# A nanobody against a CdiI immunity protein

The target is a CdiI immunity protein domain-containing protein from Allonocardiopsis opalescens, possibly a single domain of it.

Target sequence: MAGPFWRKNKDASFAVLLSVVESYYHPETPPDGGAKLHRLVHRVGHEHVSSQVHDIPKFLDQLRAAIADPSQIPGDALDDAADFEDGSDEAFLARVWHDIYPGRPLPTADSGNGDSRAGPG

Starting nanobody (VHH), 117 residues: QVQLQESGGGLVQAGGSLRLSCAASGSTSGIGEMGWYRQAPGKQRELVAVIEDKVILYADSVKGRFTISRDNAKNTVYLQMDSLRPEDTAVYYCNALVLRGREQSYWGQGTQVTVSS

Modelled complex:
Amino acid sequence: MAGPFWRKNKDASFAVLLSVVESYYHPETPPDGGAKLHRLVHRVGHEHVSSQVHDIPKFLDQLRAAIADPSQIPGDALDDAADFEDGSDEAFLARVWHDIYPGRPLPTADSGNGDSRAGPG
Amino acid sequence: QVQLQESGGGLVQAGGSLRLSCAASGSTSGIGEMGWYRQAPGKQRELVAVIEDKVILYADSVKGRFTISRDNAKNTVYLQMDSLRPEDTAVYYCNALVLRGREQSYWGQGTQVTVSS
């Protein structure tokens, strides 16, 4: 394959999440990726600022969905994107969430969208 | 310490173009983000454009008209400003951000951009 699917198809499952974590968390990127992503998300959340490269609202939607049910992420894609050492997709995703939202609880299965932990409504 | 030197400001008619440059010197190896902010009289300083690696942000008011770029070998950031409007009149400040433990921000002295109608 001439590159990971998320670089080639932005409509693929979790492609935006994978692209963002690749940009900020892969070990070949500079350190402090979590702090940099925090700053990016909160700047875009303020009025009148847009990212040219990353669709931040879609990234956050996909992050919430992935935290609620990490099995939705294709195969080893999250590890391929970020090459993390957290021990599991769940642990890595929790770290990403807490980098962005220090002190805010993880999205859970009872978020109102009927994910696998809460069961379909 | 990081020192920033802006250039390229001036007076231009509406619809015209300017290119700002900002060269960083000193302890530049720790710089991550660089970019441009502006402050019009009586207003708060606002983000115009920032760049770090492949990530670029623009204020919505300049998107499509301004282009930020960076030459990492020269530690220099550029702002190409096209289709200028009187509302773009401001002092433009270069900013460089070092994020190593504590966030440290360095600013240039500013360069005036004046767009006449």
């Amino acid at each position: 394959m001439a590159g990971p699917f998320w670089r080639k198809n932005k409509d693929a499952s979790f492609a935006v999440l994978l692209s963002v974590v690749e940009s900020y968390y892969h070990p070949e990127t500079p350190p402090d990726g979590g702090a940099k992503l925090h700053r990016l998300v909160h700047r875009v959340g303020h009025e009148h600022v847009s990212s040219q490269v990353h669709d931040i609202p879609k990234f956050l939607d996909q992050l919430r969905a992935a935290i609620a049910d990490p099995s939705q992420i294709p195969g080893d894609a999250l590890d391929d994107a970020a090459d993390f050492e957290d021990g599991s997709d769940e642990a890595f995703l929790a770290r990403v969430w807490h980098d962005i939202y220090p002190g805010r609880p993880l999205p859970t299965a009872d978020s109102g969208n009927g994910d696998s932990r809460a069961g379909p409504g | 310490q990081v020192q920033l030197q802006e250039s390229g400001g001036g007076l231009v008619q509406a619809g015209g173009s300017l290119r700002l440059s900002c060269a960083a010197s000193g302890s530049t190896s720790g710089i991550g983000e660089m970019g441009w902010y502006r402050q019009a009289p009586g207003k708060q300083r606002e983000l115009v454009a920032v760049i770090e690696d492949k990530v670029i942000l623009y204020a919505d008011s300049v998107k499509g008209r301004f282009t930020i770029s960076r030459d990492n070998a020269k530690n220099t950031v550029y702002l190409q400003m096209d289709s200028l409007r009187p509302e773009d009149t401001a002092v433009y400040y270069c900013n460089a951000l070092v994020l190593r433990g504590r966030e440290q921000s360095y600013w240039g002295q500013g360069t005036q951009v004046t767009v006449s109608s």

The site combines a helical face, bearing target residues K36, R39, L40 and R43, with a short strand from V49 to S51, flanked by H48 and Q52. At the start, the binder's E33 and E52 form salt bridges with the helix, while its I56, Y58 and D60 make backbone hydrogen bonds along the strand and its flanks. Numbering runs sequentially along each chain and follows no antibody scheme.

All structures and outcomes here are computed, and none is measured. Each variant is built on, and compared with, the best design so far, called the template. Mutations are always in the binder.

## CDR2 along the target strand

Carrying L57→V/L97→F, the modelled complex appears about as stable as the template, which stays unchanged. The binder's L57 lies between helix and strand, against the target's L40, R43 and S51. The shorter valine keeps S51 and meets V49 but no longer reaches the helix. In CDR3, F97 rests against the target's R39, which leucine only grazed, so a loss and a gain may be cancelling.

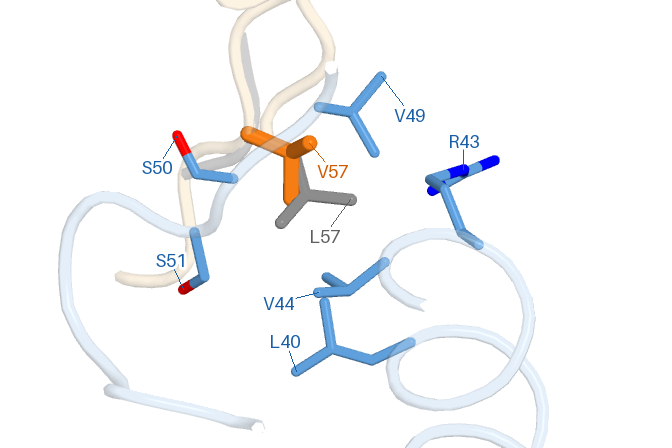
L57→V beside target L40, R43, V49 and S51, with the old side chain in gray, the new one in orange and target residues in blue. Each close-up shows one of several predicted models, with close polar atoms joined by dashes; a bond that most other predictions lack is treated as absent in the text.

The prediction for Y58→T/L99→Q suggests essentially unchanged binding, and neither mutation is kept. Threonine preserves the backbone hydrogen bond to the target's S50 and replaces the ring's contact with Q52 by a hydrogen bond. Position 99 in CDR3 stays peripheral, brushing the target's D32 and R39 with either side chain.

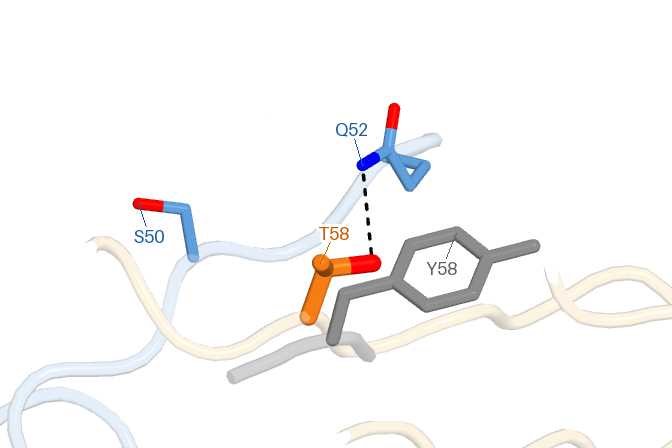
Y58→T with target S50 and Q52.

Within CDR2, L57→F/Y58→R is predicted to disfavor binding. The variant cannot be placed reliably on the target, so its contacts are unknown. Phenylalanine may crowd the space that L57 fills, and arginine adds positive charge near an already basic site. Either could be responsible.

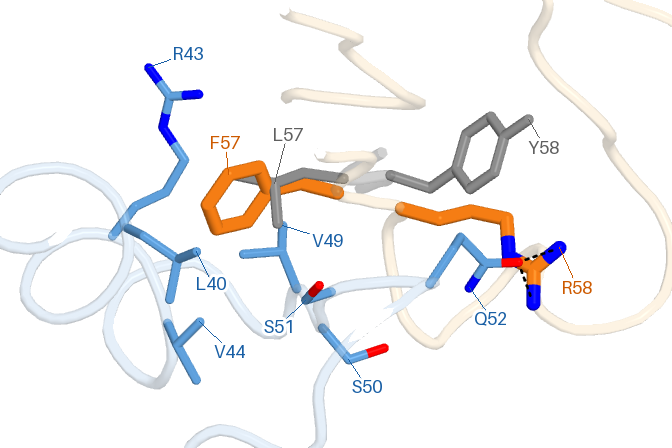
L57→F/Y58→R with target L40, R43 and V49 through Q52.

## Facing the basic helix

The E52→W/L99→Q variant is expected to bind less strongly than the template, and its binding geometry is uncertain. Tryptophan removes the carboxylate that pairs with the target's K36 and R39. Since Q99 has already appeared in a neutral variant, suspicion falls mainly on position 52.

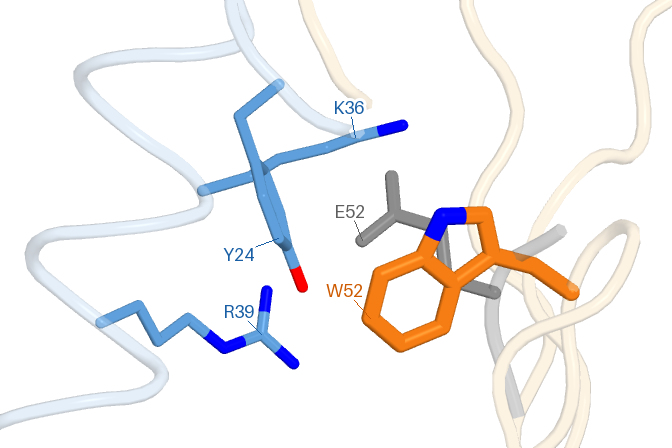
E52→W with target Y24, K36 and R39.

With E52→F/I56→L, the computed complex appears less stable than the template. No dependable arrangement emerges. An aromatic ring again replaces the acid facing the target's K36 and R39, while leucine changes the side-chain branching beside Q52. The lost salt bridges are a plausible cause, though the pair does not isolate them.

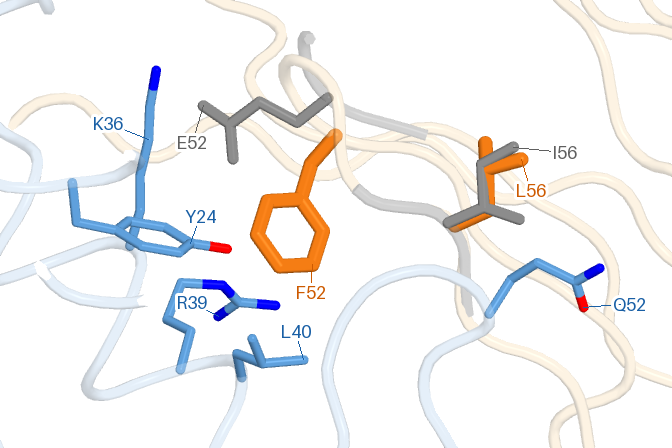
E52→F/I56→L with target Y24, K36, R39, L40 and Q52.

Modelling E33→Y/A59→Q suggests poorer binding. In the template, E33 of CDR1 forms salt bridges with the target's R39 and R43, and A59 sits just within reach of H48 and V49. The variant gives up a charge at one position and adds bulk at the other. Without a trustworthy model of the complex, the two effects cannot be separated.

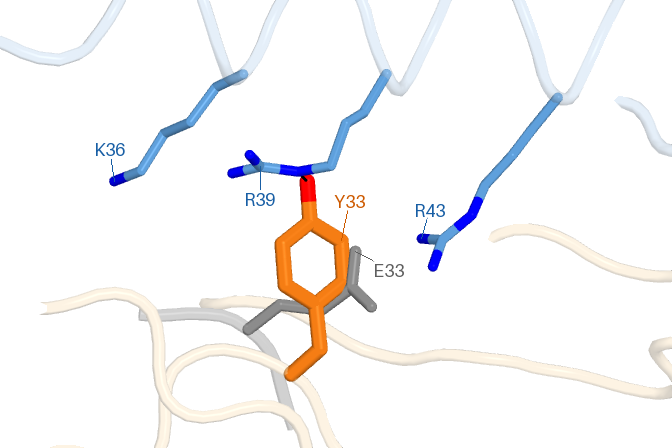
E33→Y with target K36, R39 and R43.

## Position 58 and its partners

Y58→L/L97→E is predicted to favor binding by a wide margin, and this variant becomes the template. Leucine keeps both the backbone bond to the target's S50 and the contact with Q52. E97 turns a glancing contact with the target's R39 into a salt bridge. Meanwhile the binder's E52 loses its own bridge to R39, and framework L47 loses contact with R43. An acid suits this basic surface, but the gain belongs to the two mutations together.

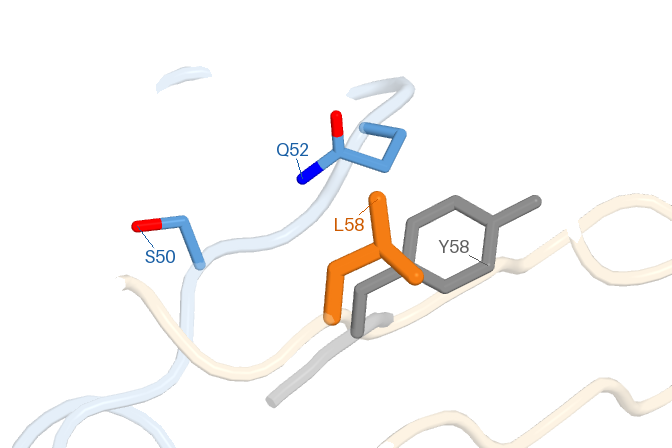
Y58→L with target S50 and Q52.

The L58→F variant is expected to bind far less strongly than the new template. Phenylalanine makes the same backbone bond to the target's S50 and also lies against Q52, so the contacts do not explain the drop. As a lone mutation, however, it shows that the prediction prefers leucine to this ring.

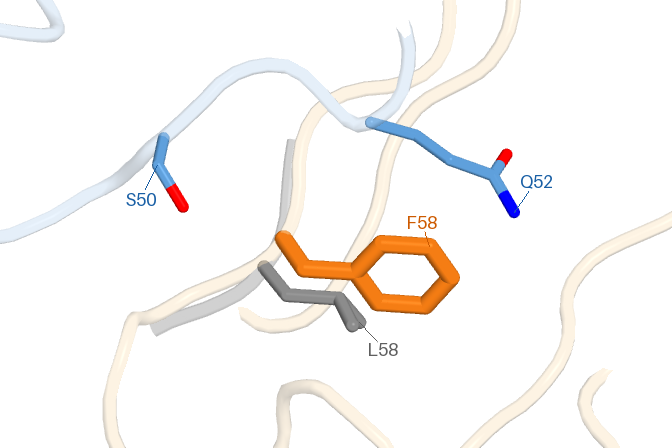
L58→F with target S50 and Q52.

Carrying V55→I/L58→Y, the modelled complex appears much less stable than the template. I55 settles against the target's Y24, which valine only skimmed, and the restored tyrosine keeps the contacts with S50 and Q52. Given the phenylalanine result, the ring at 58 is the likelier cause, although I55 is not tested alone.

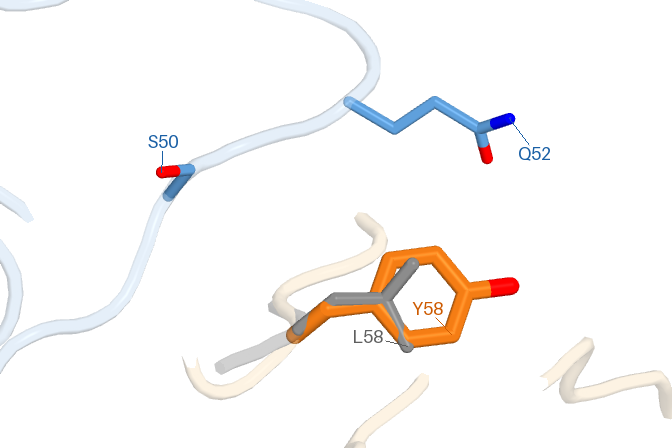
L58→Y with target S50 and Q52.

## Where CDR2 meets helix and strand

The calculation for I56→N/L57→R suggests much poorer binding. It finds no convincing placement for the binder. Adjacent hydrophobic residues become polar, and arginine would bring a positive charge beside the target's R43 and into a space partly lined by L40. Both features could plausibly unsettle CDR2.

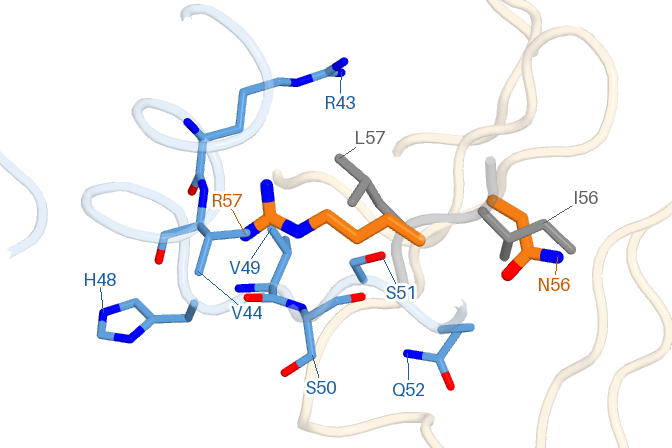
I56→N/L57→R, laid onto the earlier design's pose, with target R43, V44 and H48 through Q52.

In the same stretch, I56→M/L57→F is predicted to disfavor binding strongly, again leaving the geometry unresolved. Both residues remain hydrophobic, so that property alone is evidently not enough. F57 recurs here with a different partner mutation, which hints that its ring fits poorly among the target's L40, R43 and S51.

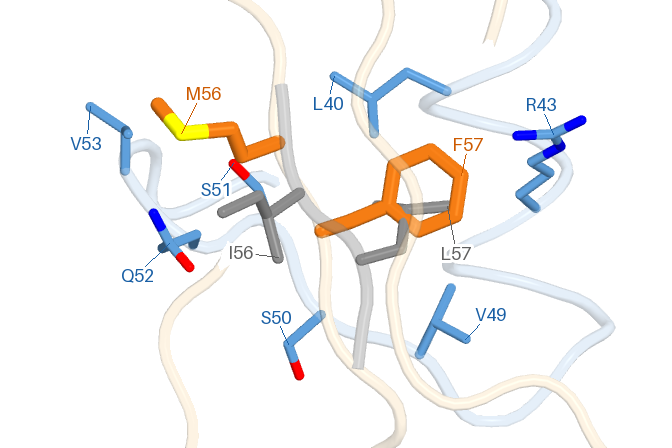
I56→M/L57→F with target L40, R43 and V49 through V53.

The E52→K variant is expected to bind far less strongly than the template, and it has no well-defined position on the target. In this template E52 makes only slight contact with the target's K36. Charges act over a distance, though, and a lysine facing K36 and R39 probably replaces attraction with repulsion.

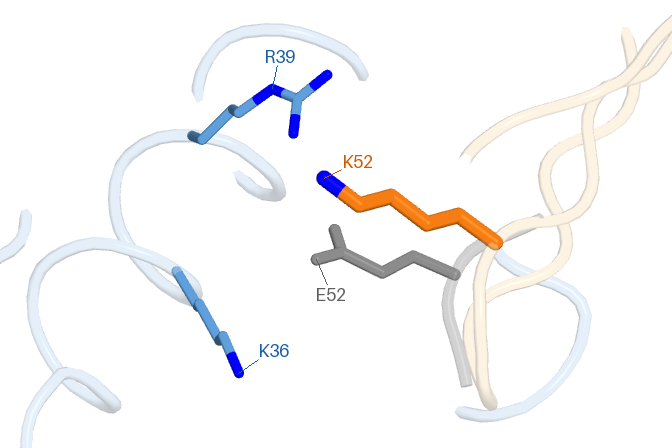
E52→K with target K36 and R39.

With L57→Y/R100→F, the computed complex appears much less stable than the template, and its arrangement cannot be trusted. R100 in CDR3 has no consistent contact with the target, whereas L57 is central to the interface. The more likely culprit is therefore another ring at 57, though an indirect effect on CDR3 remains possible.

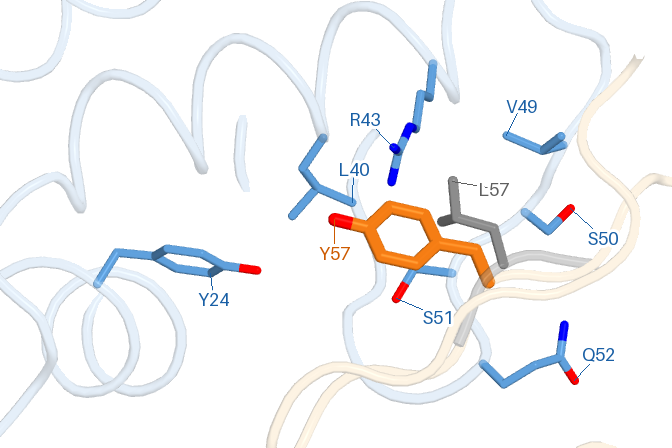
L57→Y with target Y24, L40, R43 and V49 through Q52.

Modelling V55→M suggests better binding, and the mutation joins the template. Valine lightly touches the target's Y24 and V53. Methionine keeps these contacts and extends to L40. All remain light in this model, but a longer, flexible side chain may cover the hydrophobic patch more fully.

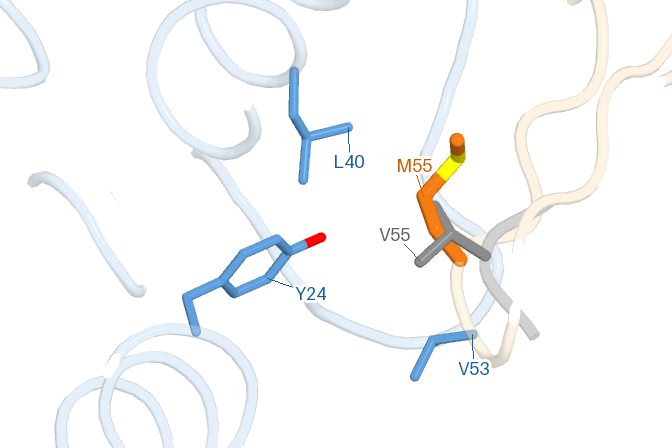
V55→M with target Y24, L40 and V53.

## Around R43 and the adjoining strand

E33→Y/V50→A is predicted to favor binding, and both mutations are carried forward. Y33 gives up the salt bridges to the target's R39 and R43 and lies against R43 instead, as aromatic rings often do with arginine. A50 loses valine's faint contact with R43.

The surroundings shift too. The binder's E52 trades its salt bridge with K36 for one with R39, while still resting against K36, and D53 meets the target's P30. Framework Y37 loses its hydrogen bond to R43, and D60 no longer nestles against H48.

E33→Y fared worse earlier, alongside A59→Q. E97 may now supply the missing charge, A50 may make room for the ring, or Q59 may have been the problem. No variant separates these explanations.

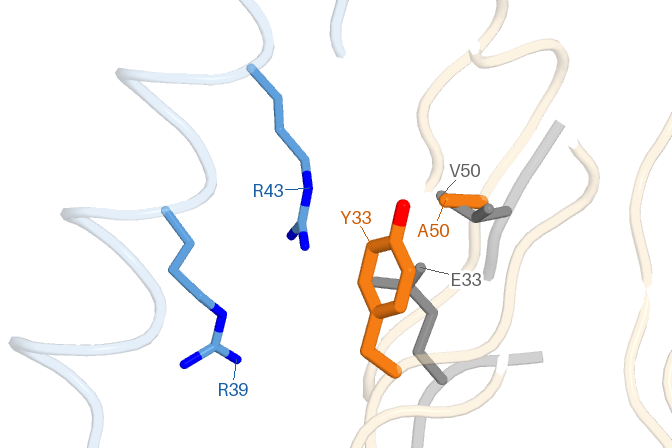
E33→Y/V50→A with target R39 and R43.

The I56→T/L58→N variant is expected to bind less strongly than this template. The backbone bonds to the target's Q52 and S50 survive, both side chains still touch Q52, and the binder's L99 gains contact with K36. The contacts offer no clear explanation, but the polar replacements presumably bury less hydrophobic surface.

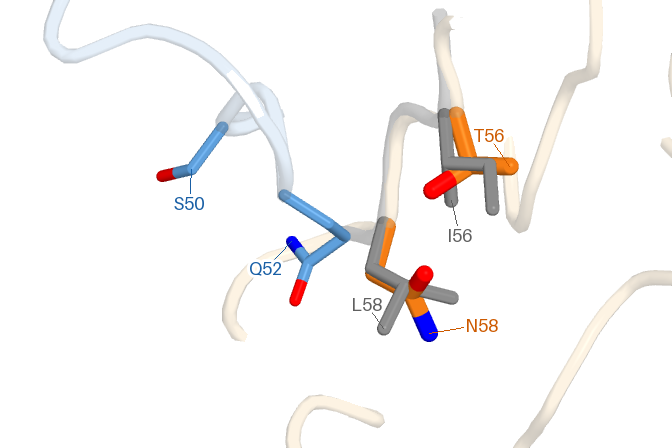
I56→T/L58→N with target S50 and Q52.

Carrying I56→S/L58→T, the modelled complex appears much less stable than the template. The backbone pairing holds, and new hydrogen bonds link T58 to the target's Q52 and D60 to S50. Such bonds may add little when the same groups can bond to water. T58 was tolerated earlier, but there it replaced tyrosine and I56 was intact.

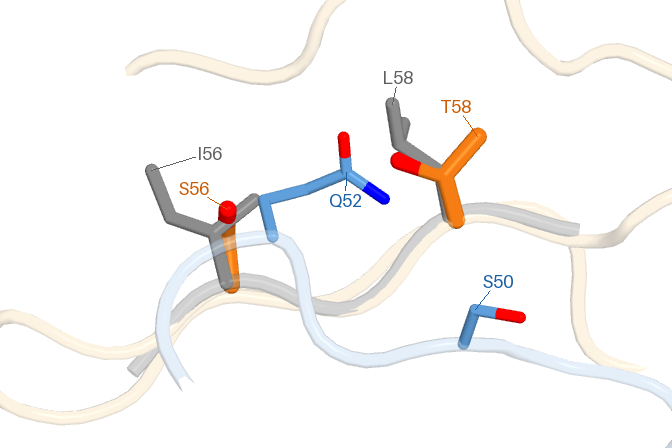
I56→S/L58→T with target S50 and Q52.

The prediction for L57→H suggests much poorer binding, with no reliable structure for the complex. In the template, L57 fits against the target's L40, R43, V49 and S51. This single mutation implicates the position directly: a flat, polar ring seems a poor substitute for a compact aliphatic group.

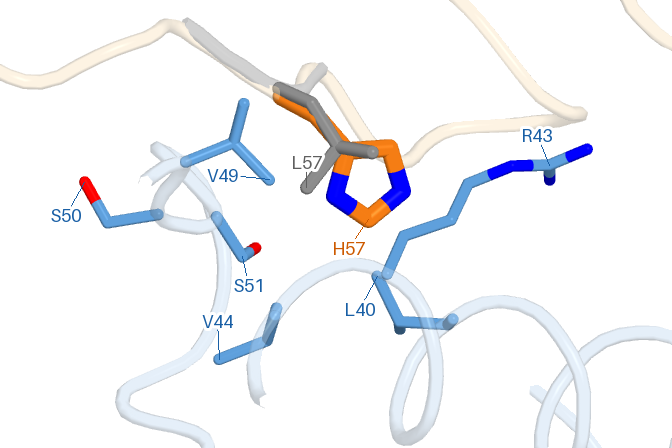
L57→H, laid onto the earlier design's pose, with target L40, R43, V44 and V49 through S51.

In CDR1, Y33→R is predicted to disfavor binding strongly. Arginine still lies against the target's R43, but places a positive charge close to both R43 and R39. The binder's E103 loses its salt bridge with R39 and L99 loses contact with D32, although D60 gains a hydrogen bond to S50. Repulsion is the likely cause.

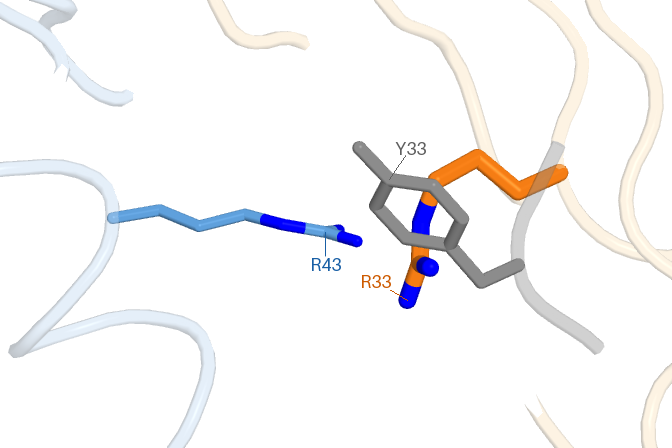
Y33→R with target R43.

## What the target wants from a binder

The best design overall carries E33→Y/V50→A/V55→M/Y58→L/L97→E. It is predicted to bind far better than the starting nanobody, and its interface is modelled with confidence.

Final sequence: QVQLQESGGGLVQAGGSLRLSCAASGSTSGIGYMGWYRQAPGKQRELVAAIEDKMILLADSVKGRFTISRDNAKNTVYLQMDSLRPEDTAVYYCNAEVLRGREQSYWGQGTQVTVSS

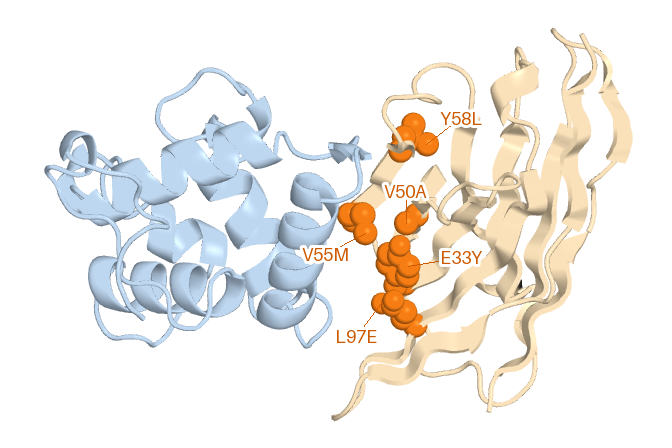
The final complex, with the target in pale blue, the binder in pale orange and the side chains that differ from the start as orange spheres.

Against the basic helix, the predictions favor acidic side chains. In the final model, the binder's E52, E97 and E103 pair with the target's R39, E97 also reaches R43, and D53 pairs with K36. Position 33 can be a tyrosine lying against R43, at least in the company of A50 and E97.

Along the strand, they favor backbone pairing through binder positions 56, 58 and 60, together with aliphatic side chains. M55 lies against the target's L40, I56 and L58 against Q52, and L57 between helix and strand. Valine at 57 is tolerated in the one pairing tried.

The changes to avoid, on these predictions, are positive charge at 33 or 52, aromatic replacements for E52, rings or arginine at 57, aromatic rings at 58, and small polar residues at 56 and 58 together, even when they add hydrogen bonds.